The target is a bacterial VOC family protein.

Target sequence: MLTISHIDHIVLTVRDIPVTLEFYARVLGMYAIQFNGKDGMKRVALTFGSQKINLHESGKEIKPSAENVIPGSVDLCLITEIELGQAMDYVRGCNVEIIDGPVERTGATGKLLSFYIRDPDLNLIEIANQI

Starting antibody Fv, numbered sequentially along each chain: VH: EVQLVQSGAEVKKPGASVKVSCKASGYKITDAIMYWVRQAPGQGLEWIGEIYPAIDYENFNEKFKSRATLTVDTSTSTAYLELSSLRSEDTAVYYCARMGYNDYWGQGTLVTVSS VL: DIQMTQSPSSLSASVGDRVTITCKASQNIYRFLAWFQQKPGKAPKGLIRSPPPLLSGVPSRFSGSGSGTDFTLTISSLQPEDFATYYCQQNWLGTITFGQGTKVEIK

Backbone model:
């Protein structure tokens, strides 16, 4: 019987890798890393904690890829240990609009207190404390 | 408050190795990239390399790749730069840093290489 | 390898002067450029990353602009504490390269 323990990574397909890297680094405190593929192409990821999000440029996807690689189609929930009010203040200071919240939501292991923003491709990003 | 405190000045002969320490406090050392930068007397800044321990990531300036080793001891929250096969042109102040939207630098470690 | 060329290499100015320092990259680095200030005997201090936003605690008389290959740091009204050496740094993926520095001296 096959058993999965956790998600290792996901892939975001984006319109502009530099724009996405800048946003996630400045607003969400993530780190950009790169590595060269066998063909000499740069491959990029955003890292945070012990996890990563791989980036593909729309129209230049590494095959095999998802069937409908559409920038802006992702909805992510990210946990922060920063008190939510302080997180919201920081995000506002980055000139990023908070489109909803604070609100309670149901998380995988319990309740969340969340707010929402859009990234450059209009992906929905939930930023939450566990409560 | 984030602080980076480096080991003291070193005097070395050509051909030797040096190991500079950088003790981090105020954050979890595994959760940020640690950069190493040097500055020869009267000269500009030169990037040596970087390490992100949480995902076993490191990257080096090609100039130093064969002689530089970066490590982190998580139990002591201390990063290390080891530079081997020292030459007189390796004489410089060596800095550890967190460069980013929160910018923190160690005080620098002078390494002098002379015969 | 991405080369960063600063201009001028040094300048003399008076308190209250407007100072402009330029930095040119050998290839497109988008907005992945940072500016640092360094005083003698001290570690560098970050001023700007991915122009235009200032880093925390940086006085509003500093401003940065540019994208692609051409970047500018401006000090709108030079203060006594601004006499220092200024470095640009590219931090596009893969490598980090600093400009050779611009020393701002009192006239």
């Amino acid at each position: 019987m096959l058993t999965i323990s956790h998600i290792d990574h996901i892939v975001l397909t984006v319109r502009d890798i530099p724009v996405t890297l800048e946003f996630y680094a400045r607003v969400l405190g993530m780190y950009a890393i790169q590595f060269n593929g066998k063909d000499g192409m740069k491959r990029v990821a955003l890292t945070f904690g012990s996890q990563k999000i791989n980036l593909h440029e729309s129209g230049k996807e590494i095959k095999p890829s998802a069937e409908n690689v559409i920038p802006g189609s992702v909805d992510l929930c990210l946990i922060t240990e920063i008190e939510l009010g302080q997180a919201m203040d920081y995000v506002r200071g980055c000139n990023v609009e908070i489109i909803d919240g604070p609100v309670e939501r149901t998380g995988a292991t319990g309740k969340l207190l969340s707010f929402y923003i859009r990234d450059p491709d209009l992906n929905l990003i939930e930023i939450a404390n566990q409560i | 408050e984030v602080q980076l405190v480096q080991s003291g000045a070193e005097v070395k002969k050509p051909g030797a190795s040096v190991k500079v320490s950088c003790k981090a406090s105020g954050y979890k050392i595994t959760d940020a990239i640690m950069y190493w930068v040097r500055q020869a007397p009267g000269q500009g800044l030169e990037w040596i390399g970087e390490i992100y321990p949480a995902i076993d990531y490191e990257n080096f300036n090609e100039k130093f790749k064969s002689r530089a080793t970066l490590t982190v001891d998580t139990s002591t929250s201390t990063a290390y730069l080891e530079l081997s096969s020292l030459r007189s042109e390796d004489t410089a102040v060596y800095y550890c840093a967190r460069m980013g939207y929160n910018d923190y630098w160690g005080q620098g470690t002078l390494v002098t290489v002379s015969s | 390898d991405i080369q960063m060329t600063q201009s001028p290499s040094s300048l003399s100015a008076s308190v209250g002067d407007r100072v402009t320092i330029t930095c040119k990259a050998s290839q497109n680095i988008y907005r992945f450029l940072a500016w640092f200030q360094q005083k003698p005997g001290k570690a560098p201090k970050g001023l700007i990353r991915s122009p235009p936003p200032l880093l925390s605690g940086v006085p509003s008389r500093f401003s940065g602009s540019g994208s692609g290959t051409d970047f500018t740091l401006t000090i709108s009204s030079l203060q006594p504490e601004d006499f220092a050496t200024y470095y640009c740094q590219q931090n596009w993926l893969g490598t980090i390269t600093f400009g050779q520095g611009t020393k701002v001296e009192i006239k």

All structures and changes in binding described here come from computation, and none has been checked by experiment.

Round 1 makes the light-chain replacement R31Q, and the modelled interaction stays about level. The CDR-L1 arginine forms a salt bridge with E22 on a target helix, whereas glutamine makes no lasting contact. The bridge seems to contribute little, and the starting sequence remains the working design.

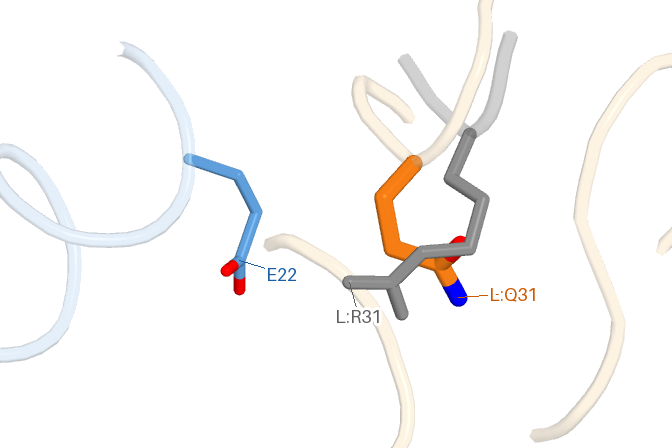
Light-chain R31Q near target E22, with the old side chain gray, the new one orange and the target blue. These views use one predicted model apiece and draw its polar contacts as dashes; some don't hold up in repeat predictions, and the text doesn't count them.

Round 2 pairs heavy-chain I33V with light-chain F32W and comes out far behind in the prediction. Valine in CDR-H1 still meets target Y31, which gains a hydrogen bond from heavy-chain E50. In CDR-L1, phenylalanine lies against target P18, L21 and E22, while tryptophan keeps L21 but trades the others for A25 and A32. The larger ring may fit this helix poorly, though the round cannot separate the replacements. Both are dropped.

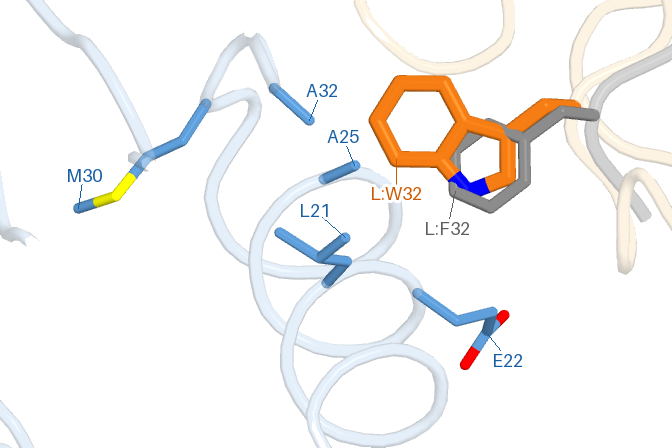
Light-chain F32W with target L21, E22, A25, M30 and A32, the old binder overlaid on the new pose.

In round 3, heavy-chain Y57L makes the modelled interaction much weaker. The CDR-H2 tyrosine rests on I33 in a target strand, and leucine touches both I33 and F35. However, heavy-chain I55 loses target T47, heavy-chain Y101 loses target R26, and light-chain R31 sits near the like charge of R26. A branched side chain apparently cannot seat the binder as the flat ring does, so tyrosine stays.

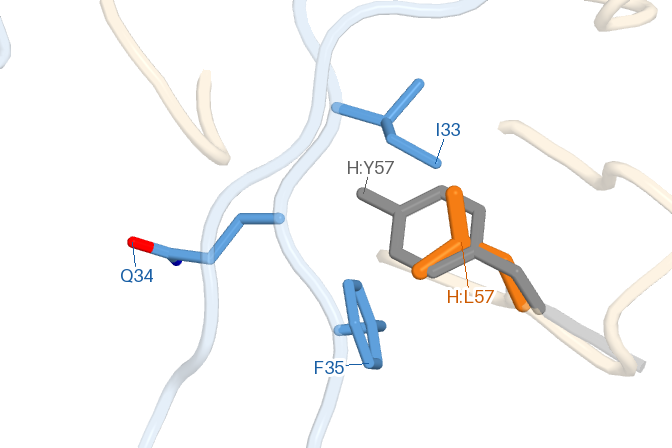
Heavy-chain Y57L with target I33, Q34 and F35, the old binder overlaid on the new pose.

Round 4 tries light-chain S50D, with no clear predicted effect. Serine and aspartate at this CDR-L2 position both merely graze target E22, perhaps too lightly for the added negative charge to matter. The replacement is not kept.

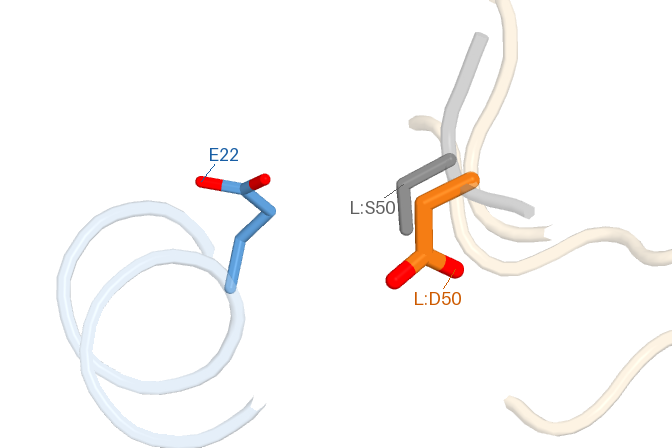
Light-chain S50D beside target E22.

Round 5 brings heavy-chain M99Q, which is expected to help. The CDR-H3 methionine has no persistent contact with the target, but glutamine lies against target Y31. Heavy-chain E50 now touches and hydrogen-bonds to that tyrosine, and heavy-chain Y52 closes on target G49, while light-chain L93 gives up target L21 and A32. A polar amide plausibly suits the surroundings of a tyrosine hydroxyl better than methionine does. M99Q joins the working design.

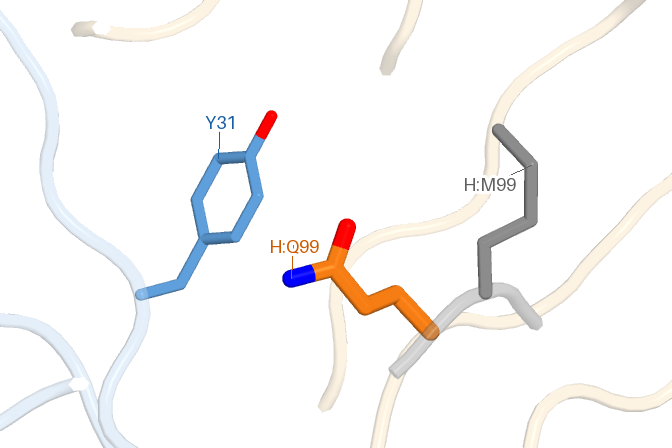
Heavy-chain M99Q at target Y31, the old binder overlaid on the new pose.

With heavy-chain I55V in round 6, the prediction hardly moves. Either side chain in CDR-H2 reaches T47 on a target strand, so isoleucine's extra carbon seems dispensable. The working design is unchanged.

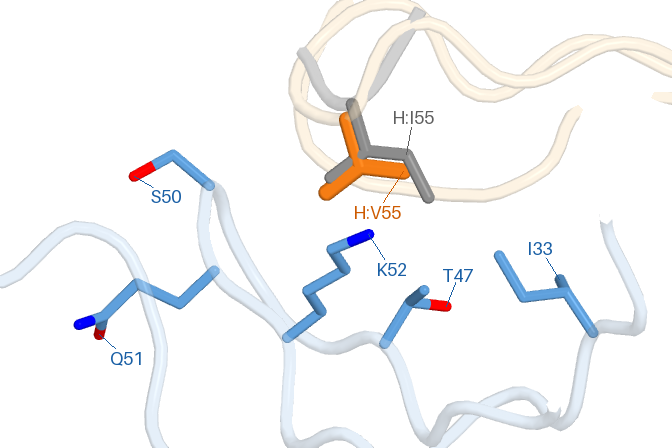
Heavy-chain I55V among target I33, T47, S50, Q51 and K52.

Round 7 tests heavy-chain Y57A, and it is expected to hurt badly. Alanine touches target F35 instead of I33, and the binder shifts. Heavy-chain Y52 moves onto target I33 and heavy-chain I55 onto F35, while heavy-chain I33 and E50 both lose target Y31. As with leucine, removing the ring disturbs contacts well beyond its own, which suggests that it helps hold the pose. Tyrosine is retained.

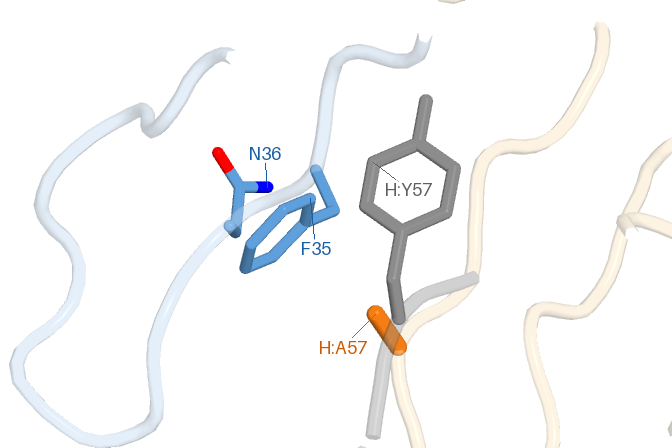
Heavy-chain Y57A with target F35 and N36, the old binder overlaid on the new pose.

Round 8 combines light-chain R31K and L93F, and the modelled interaction gets far weaker. Arginine holds target E22 through a salt bridge and a backbone hydrogen bond, albeit close to the positive R26, whereas lysine only brushes E22. Phenylalanine in CDR-L3 meets target Q34 and V44 just as leucine does. Heavy-chain Q99 gains a backbone hydrogen bond with target Y31, but heavy-chain E50 loses that tyrosine and heavy-chain Y52 loosens against target G49. Since R31Q is tolerated in round 1, the bulkier phenylalanine is the likelier cause, although neither replacement is tested alone. Both are discarded.

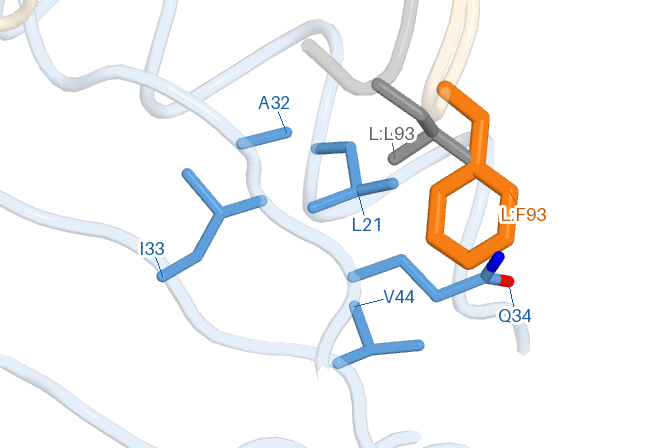
Light-chain L93F among target L21, A32, I33, Q34 and V44.

Light-chain S50Q and P53E, together in round 9, come out about even in the prediction. Serine already touches target R26, and glutamine keeps that contact while reaching E22 and hydrogen-bonding to its backbone. Glutamate also meets R26, which proline does not. These CDR-L2 contacts may be too exposed to water to pay off, and neither replacement goes forward.

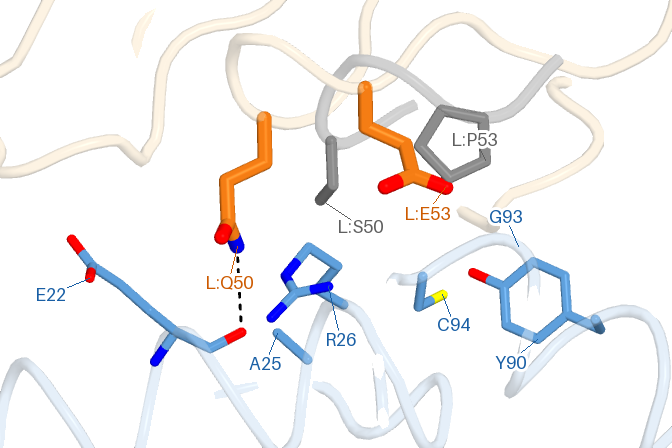
Light-chain S50Q and P53E with target E22, A25, R26, Y90, G93 and C94.

In round 10, heavy-chain Y57F leaves the modelled interaction essentially unchanged. Phenylalanine covers target I33 as tyrosine does, though light-chain L93 slips off target V44. Set beside leucine and alanine, this points to the aromatic ring as the useful part and the hydroxyl as optional. The working design keeps tyrosine.

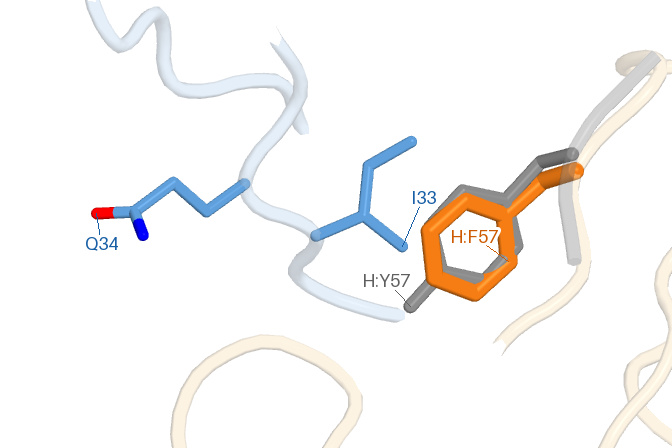
Heavy-chain Y57F beside target I33 and Q34.

Round 11 joins heavy-chain I55V to light-chain I96R, and the pair comes out ahead in the prediction. Valine preserves the contact with target T47. In CDR-L3, isoleucine makes no sustained contact, but the longer arginine hydrogen-bonds to target Y31, and light-chain N91 now touches and hydrogen-bonds to it too. Because I55V alone is neutral on the same background in round 6, the gain probably comes from arginine extending the polar network around the tyrosine. Both replacements enter the working design.

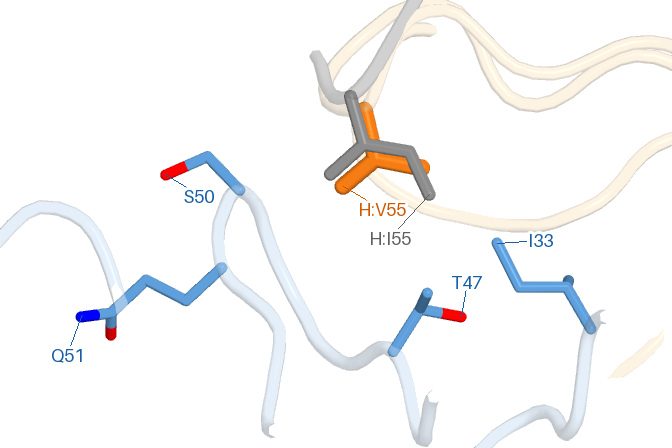
Heavy-chain I55V with target I33, T47, S50 and Q51.

Round 12 introduces heavy-chain Y52W, which falls far behind in the prediction. The CDR-H2 tyrosine lies against target T47 and G49 and hydrogen-bonds to the G49 backbone. Tryptophan keeps all of this and adds target Y31 and F48, while light-chain L93 loses target V44. The contacts do not readily explain so large a setback, though crowding near Y31 is possible. Tyrosine stays.

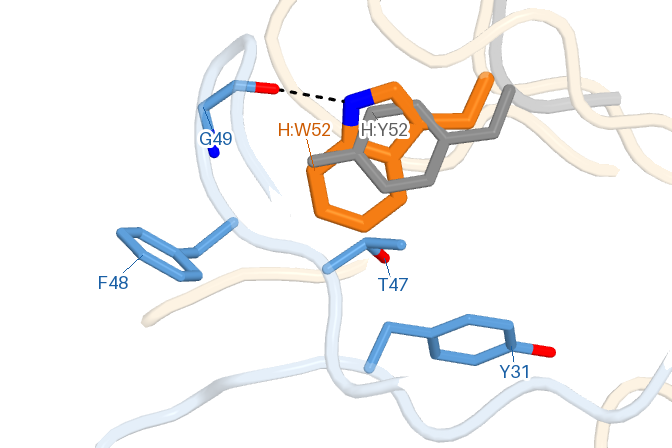
Heavy-chain Y52W against target Y31, T47, F48 and G49.

Light-chain P53L, in round 13, is expected neither to help nor to hurt. Leucine reaches target R26 and C94, where proline has no regular contact. As in round 9, extra contact from CDR-L2 seems to count for little, and it is not adopted.

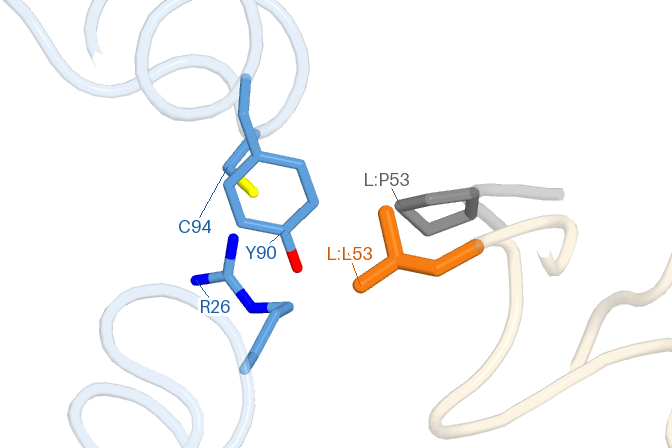
Light-chain P53L near target R26, Y90 and C94.

Round 14 couples heavy-chain T30S with light-chain P53L, and the modelled interaction holds roughly steady. Leucine again meets target R26 and C94, while neither threonine nor serine in CDR-H1 engages the target. Both replacements are set aside.

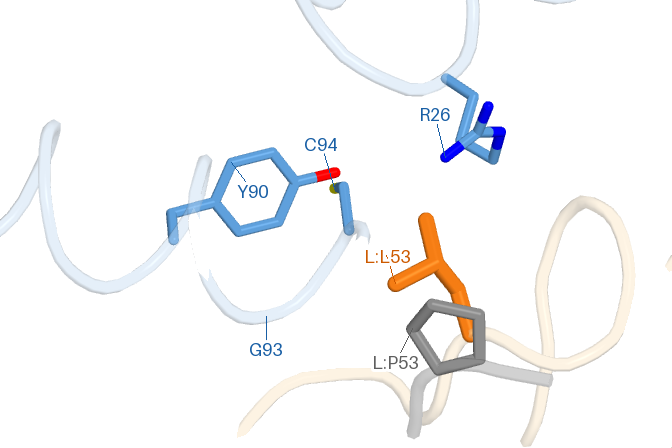
Light-chain P53L with target R26, Y90, G93 and C94.

In round 15, heavy-chain K28T and I33V together make little predicted difference. Position 28 in CDR-H1 makes no lasting contact as lysine or threonine. Valine keeps isoleucine's contact with target Y31, which heavy-chain Y52 now also touches. This tolerance of I33V, although on a later background, makes light-chain F32W the likelier source of the loss in round 2. Neither replacement is kept.

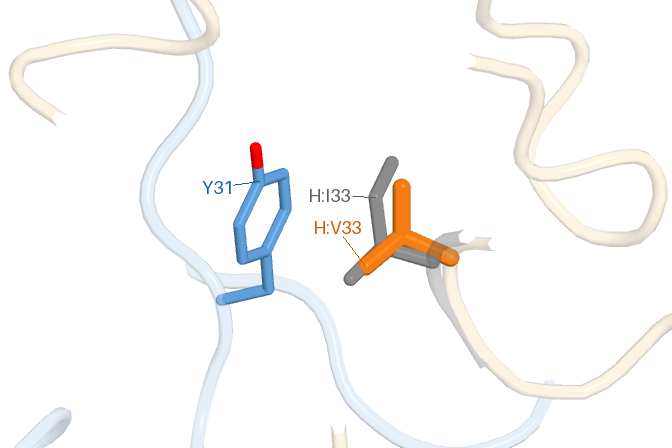
Heavy-chain I33V beside target Y31.

The best design overall is that of round 11, carrying heavy-chain I55V and M99Q and light-chain I96R. It comes out ahead of the start in the prediction, and its interface is modelled with confidence.

Final sequence: VH: EVQLVQSGAEVKKPGASVKVSCKASGYKITDAIMYWVRQAPGQGLEWIGEIYPAVDYENFNEKFKSRATLTVDTSTSTAYLELSSLRSEDTAVYYCARQGYNDYWGQGTLVTVSS VL: DIQMTQSPSSLSASVGDRVTITCKASQNIYRFLAWFQQKPGKAPKGLIRSPPPLLSGVPSRFSGSGSGTDFTLTISSLQPEDFATYYCQQNWLGTRTFGQGTKVEIK

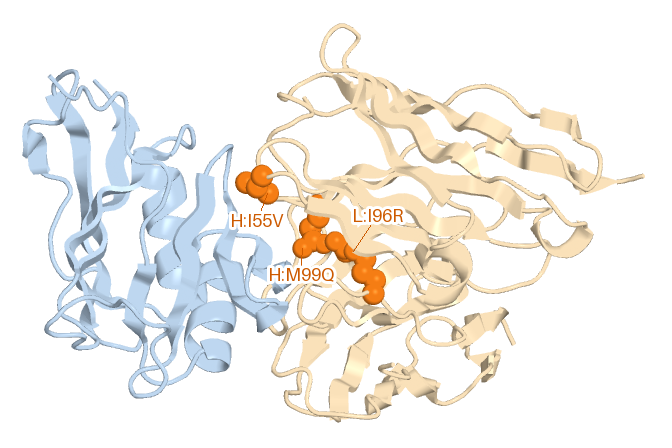
The whole final complex, with the target pale blue, the binder pale orange and the side chains that differ from the start as orange spheres.

The predictions favor a binder that surrounds target Y31 with polar partners. Heavy-chain Q99 lies against it, and heavy-chain E50 and light-chain N91 and R96 hydrogen-bond to it, with isoleucine or valine at heavy-chain 33 adding nonpolar contact. On the neighboring strand surface, they favor an aromatic ring at heavy-chain 57 over target I33, tyrosine at heavy-chain 52 against T47 and G49, and either isoleucine or valine at heavy-chain 55. Light-chain Y30, F32 and W92 cover the target helix from P18 to A25, and light-chain L93 meets target Q34 and V44.

The replacements to avoid are leucine or alanine at heavy-chain 57 and tryptophan at heavy-chain 52, and, less certainly, larger side chains at light-chain 32 and 93. The salt bridge to target E22 appears dispensable, and added CDR-L2 contacts around target R26 bring no predicted gain.